The target was a metallopeptidase family protein from Chloroflexota. Its binding site comprised a short strand, the neighbouring helices and several loops, and offered both hydrophobic and acidic side chains.

Target sequence: MISISREQFESLVREALSQLPNEVRNHLNNVDVVVDGSASTSQLVGTGIPNEMELLGLYEGIPLTERYGYDLVLPDKITLFQKPIETICETQEQITEEIKATIVHEIGHHFGIDDDRLHNLGL

Starting nanobody (VHH) sequence: QWQLVESGGGLVQAGGSLRLSCTASGFTVRGNLMGWYRQTAGNEREWVAFIFRSGSLNYADSVKGRFTISRDNAKNTVYLQMNSLKPEDTAVYYCATIEGGRGTFISWGQGTPVTVSS

Predicted starting complex, target first:
Amino acid sequence: MISISREQFESLVREALSQLPNEVRNHLNNVDVVVDGSASTSQLVGTGIPNEMELLGLYEGIPLTERYGYDLVLPDKITLFQKPIETICETQEQITEEIKATIVHEIGHHFGIDDDRLHNLGL
Amino acid sequence: QWQLVESGGGLVQAGGSLRLSCTASGFTVRGNLMGWYRQTAGNEREWVAFIFRSGSLNYADSVKGRFTISRDNAKNTVYLQMNSLKPEDTAVYYCATIEGGRGTFISWGQGTPVTVSS
């Protein structure tokens, strides 16, 4: 297990994003990538994952029903959960590898990119 | 569908050795983070060892120098070689990977029990 600052973790997120192939990066044009310590209770219930230390990332759309009085469209987001990722890693390079894999899993699942296609891209 | 099938558990005397196997179907072990967790009676699951897609390896401090994780890409199988076993190593051992679905999460096989007798 390695523990780093939020700032350092976010630096590794930027590094991971820079390593993504264009096909995956194009799906992120209107998607925010954010960091939390661990999943909230509502996120765990929504995924069916019982333990916050087992959930590494989550793609969420921002429901329009949560807007008050506005006709704004909010971007979707991918949340990366720092504590679970740090728990399985011993180095910053491993953290970057897992961040990249997590983003790819979320993008692939949400946008219907099959595993063979992702594998051919080196992911 | 994705599956992880563990095997190789059993009863062994302290100081002995055992090799656990995890055969994956529906995905390749080379392209994914693979690992082992264990659960002792009355406790939560704890991680034991991971092999990353890059080939880098992690071991829990309690098993460093005694356990070795490896993979055989031709057999789509991950191994845990357990040497110098102690009674404290008695647990159900679970093969694990990172799975995508509603979220990206740790996914487990059914487990294989290991008992280390004194």

Residues were numbered sequentially along each chain, not by an antibody scheme. All structures and binding outcomes described here were predicted by computation, and none was measured in the laboratory.

## Design 1: G101E

With the starting nanobody as the baseline, G101E was predicted to lower affinity greatly. In CDR3, the G101 backbone had hydrogen-bonded to target H109, whereas the variant could not be placed reliably on the target. The loop may have needed the flexibility of glycine, or tolerated negative charge poorly near an acidic surface.

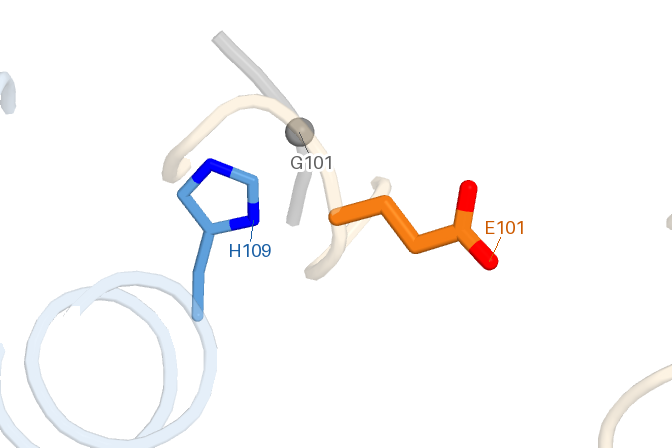
G101E beside target H109, with the old residue in gray, the new side chain in orange and target residues in blue. These views use one predicted model apiece and draw its polar contacts as dashes; some don't hold up in repeat predictions, and the text doesn't count them.

## Design 2: I98R

The I98R variant was expected to bind far less tightly than the running best. CDR3 residue I98 had rested against target L56, and no dependable binding mode emerged with arginine. A long, charged side chain probably suited this hydrophobic contact poorly.

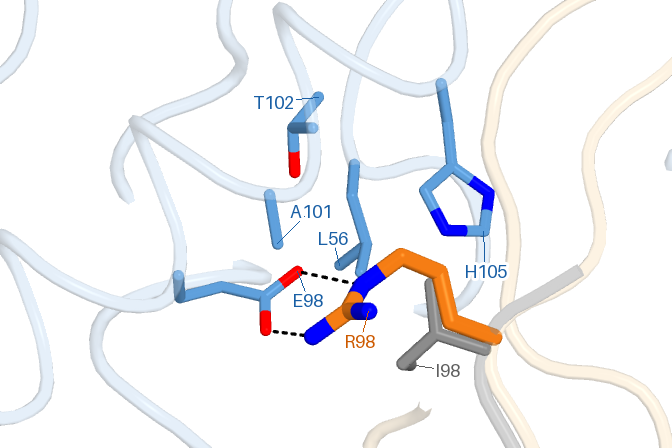
I98R among target L56, E98, A101, T102 and H105.

## Design 3: T104A

The computed verdict on T104A was beneficial, and this design became the running best. In CDR3, T104 had packed against target T102 and H105 and hydrogen-bonded to target E106 through its hydroxyl. Alanine gave up these contacts, kept the backbone hydrogen bonds to target L56, G57 and E106, and settled against G57. Backbone pairing thus appeared to matter most here, and a smaller side chain may have eased the fit against the strand.

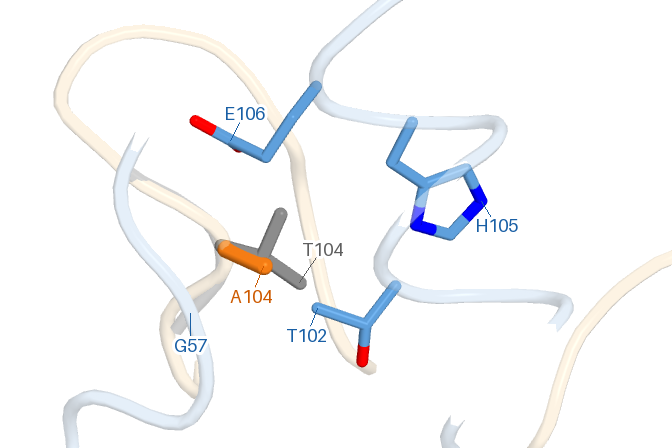
T104A with target G57, T102, H105 and E106.

## Design 4: G103D

G103D was estimated to diminish binding severely. CDR3 residue G103 had only grazed target L55, G57, L58 and E106, and aspartate left the binder's position uncertain. There may have been little room for a side chain, and a carboxylate could also have been repelled by target E106.

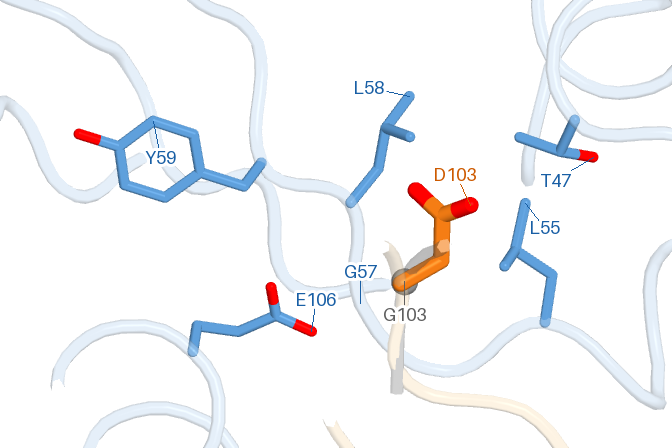
G103D with target T47, L55, G57, L58, Y59 and E106.

## Design 5: F27Y

Relative to the running best, F27Y lowered predicted affinity. Neither aromatic residue made lasting contact with the target from this CDR1 position. Elsewhere, binder N58 lost its hydrogen bond to target Q94, and binder D61 approached the similarly charged target E90. Against this, binder W47 gained a hydrogen bond to the target T87 backbone, and binder F105 gained packing against target L55. The effect was presumably indirect, and these mixed changes did not clearly explain it.

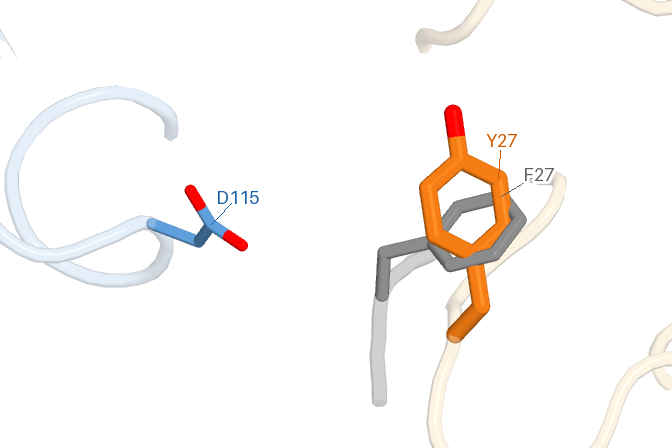
F27Y shown with target D115.

## Design 6: G103K

The G103K variant was modelled as binding much less tightly than the running best. Glycine had lightly touched the target strand, but lysine yielded no well-defined complex. Because opposite charges both fared badly here, the likelier cause was added bulk or the loss of a backbone conformation available to glycine.

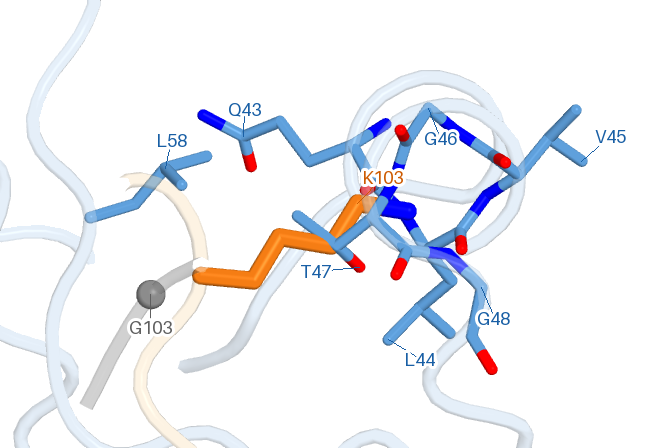
G103K laid onto the earlier design's pose, with target Q43 to G48 and L58.

## Design 7: S56R

The prediction for S56R was strongly detrimental. In CDR2, S56 had hydrogen-bonded to target Q94, and the arginine variant found no convincing orientation. Arginine was perhaps too long to reproduce a close polar contact made by a small hydroxyl.

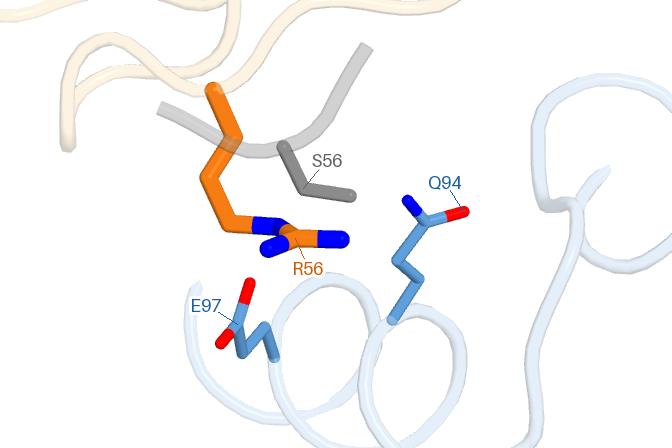
S56R beside target Q94 and E97.

## Design 8: F52V/A104T

Modelling indicated that F52V/A104T diminished binding. In CDR2, F52 had spanned target C89, Q94 and E97, whereas valine reached only Q94. Binder T104 kept the backbone bonds but exchanged packing against target G57 for contact with T102 and a side-chain hydrogen bond to E106.

Binder R53 gained packing and a salt bridge with target E98, while losing its backbone bond to E97, its bond to G122 and its packing against L123. Binder L33 also came against target I88. The smaller valine may have contributed to the decline, but the design also reversed the favourable T104A, so the effects could not be separated.

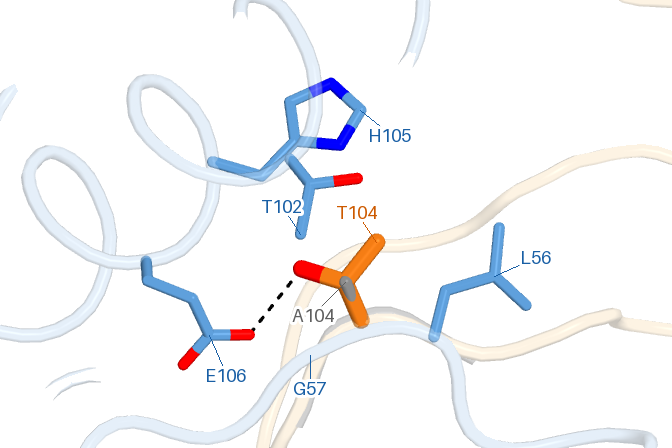
A104T with target L56, G57, T102, H105 and E106.

## Design 9: L57T

With the running best as the baseline, L57T reduced computed affinity. CDR2 residue L57 had brushed target E90 and Q94, and threonine retained only a marginal contact with Q94. So small a change in contacts offered little explanation for the result.

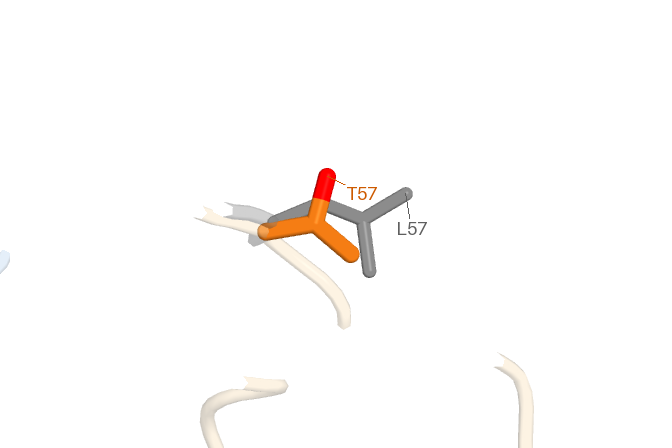
L57T, with no target residue near enough to be drawn.

## Design 10: F52L

Taken alone, F52L was predicted to make binding far weaker than in the running best. The phenyl ring had lain across target C89, Q94 and E97, and with leucine the complex could not be modelled confidently. Hydrophobicity alone therefore seemed insufficient, and the broad, flat ring probably mattered.

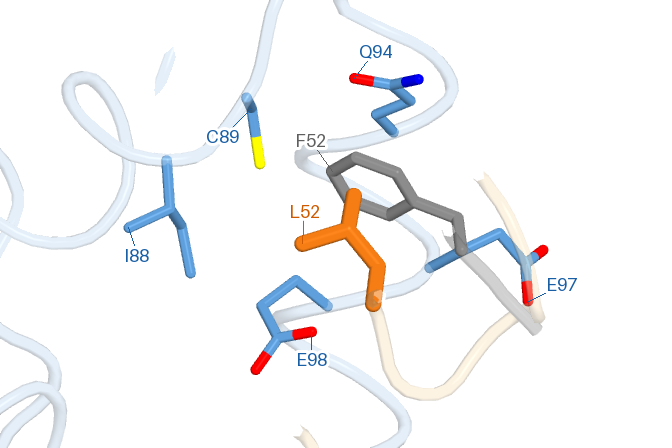
F52L among target I88, C89, Q94, E97 and E98.

## Design 11: N32D/F52R

The computed verdict on N32D/F52R was highly detrimental. CDR1 residue N32 had scarcely reached target H105, while F52 had covered target C89, Q94 and E97. The variant had no reliable placement. Loss of the ring was a plausible cause, given F52L, although a contribution from N32D could not be excluded.

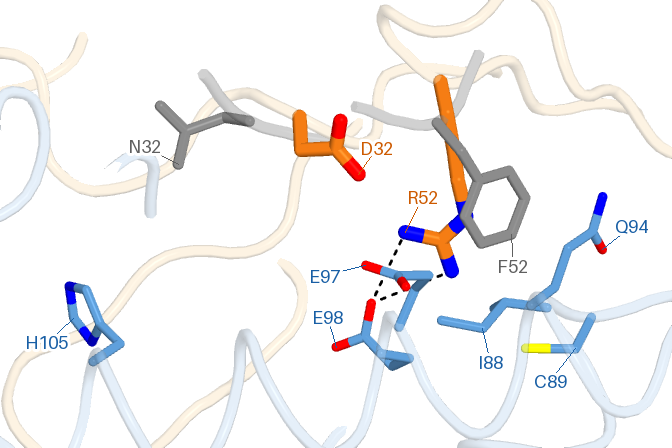
N32D/F52R with target I88, C89, Q94, E97, E98 and H105.

## Design 12: I98R

I98R, now in the T104A background, was estimated to diminish binding sharply. Replacing the isoleucine that lay against target L56 again left no trustworthy binding mode. The apparent preference for a hydrophobic residue held with either threonine or alanine at binder position 104.

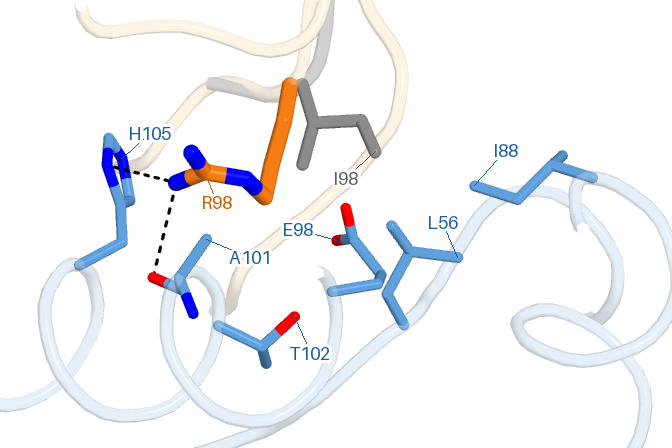
I98R with target L56, I88, E98, A101, T102 and H105.

## Design 13: G100H

Relative to the running best, G100H raised predicted affinity, and it was carried forward with T104A. CDR3 residue G100 had made only glancing contact with target H105 and E106. Histidine packed against target H105 and H109 and hydrogen-bonded to E106. Elsewhere, binder F105 gained contact with target L55, and binder R53 lost its bond to the target G122 backbone. The imidazole probably helped by filling unused space while offering a hydrogen-bond donor to the glutamate.

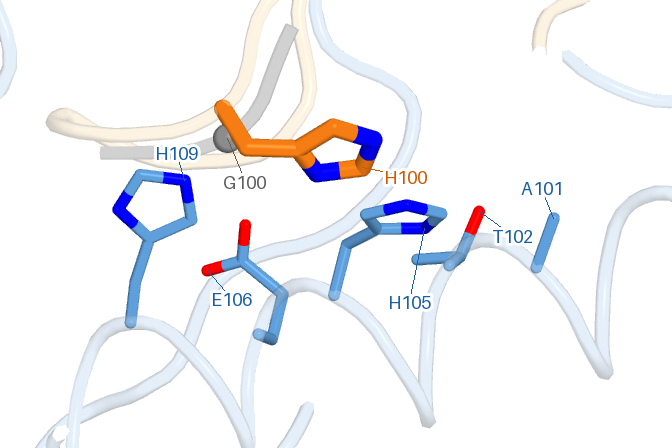
G100H with target A101, T102, H105, E106 and H109.

## Design 14: R102Y

The R102Y variant was expected to bind less tightly than the running best. In CDR3, R102 had lain along target T47 and I49 and hydrogen-bonded to the T47 backbone. Tyrosine instead leaned on target H109, and binder H100 lost its bond to target E106. The new ring contact apparently did not compensate for the reach and hydrogen bonding of arginine.

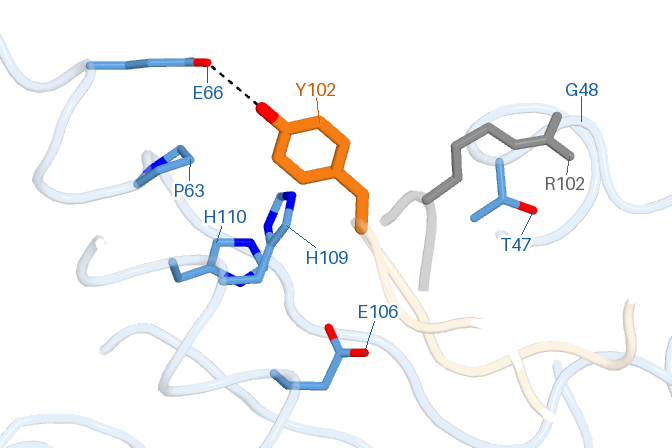
R102Y with target residues including T47, G48, E106, H109 and H110.

## Design 15: F50L/F105Y

The prediction for F50L/F105Y was beneficial, and both substitutions were retained. In CDR2, L50 preserved the contact of F50 with target I88, which binder framework residue W47 now also packed against. In CDR3, F105 had contacted target I49 and L55, whereas Y105 kept only I49. The smaller leucine may have let W47 approach the target, but neither substitution was tested alone, so neither could be credited individually.

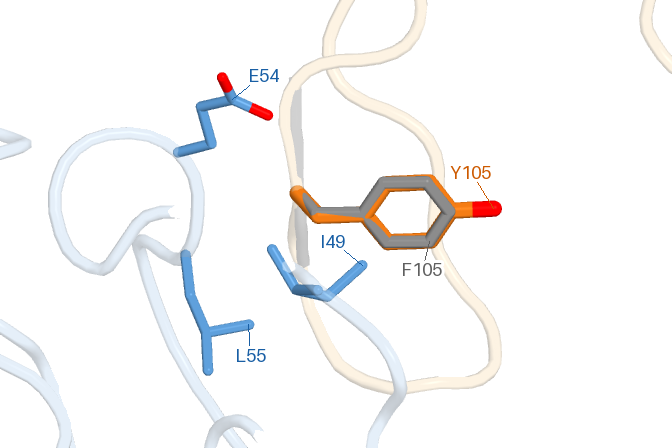
F105Y beside target I49, E54 and L55.

## Overall best and the target's preferences

The best design carried F50L/G100H/T104A/F105Y. It had a confidently modelled interface and was predicted to bind far better than the starting nanobody.

Final sequence: QWQLVESGGGLVQAGGSLRLSCTASGFTVRGNLMGWYRQTAGNEREWVALIFRSGSLNYADSVKGRFTISRDNAKNTVYLQMNSLKPEDTAVYYCATIEHGRGAYISWGQGTPVTVSS

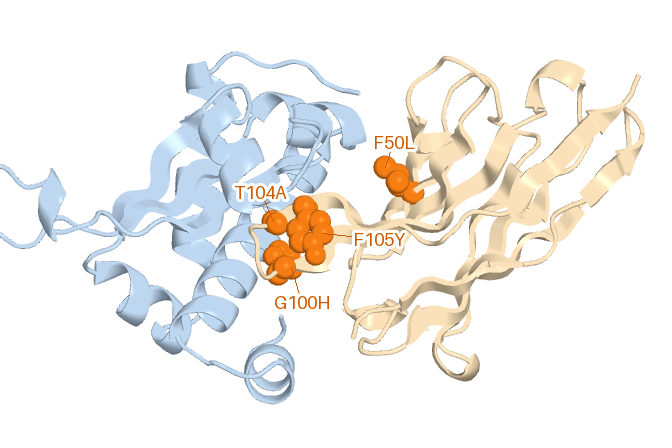
The whole final complex, with the target in pale blue, the binder in pale orange and the side chains that differ from the start as orange spheres.

The predictions favoured a binder that engaged two regions of the target. In the first, CDR3 paired its backbone with target E54, L56 and G57 through binder I106 and A104. The preferred side chains were a small one at 104, a hydrophobic one at 98 against target L56, histidine at 100 against target H105 and E106, and arginine at 102 reaching target T47. An aromatic residue at 105 covered target I49, and glycine fared best at 101 and 103.

In the second region, CDR2 lay against target I88 to E97. Here the predictions favoured phenylalanine at binder position 52 and a small polar residue at 56, accompanied by hydrophobic packing from position 50 and hydrogen bonds from S54 and N58.

The changes most strongly disfavoured were charged side chains at binder positions 56, 98, 101 and 103, and leucine in place of the ring at 52. The predictions also favoured keeping binder F27 and L57, despite their having little or no direct contact with the target.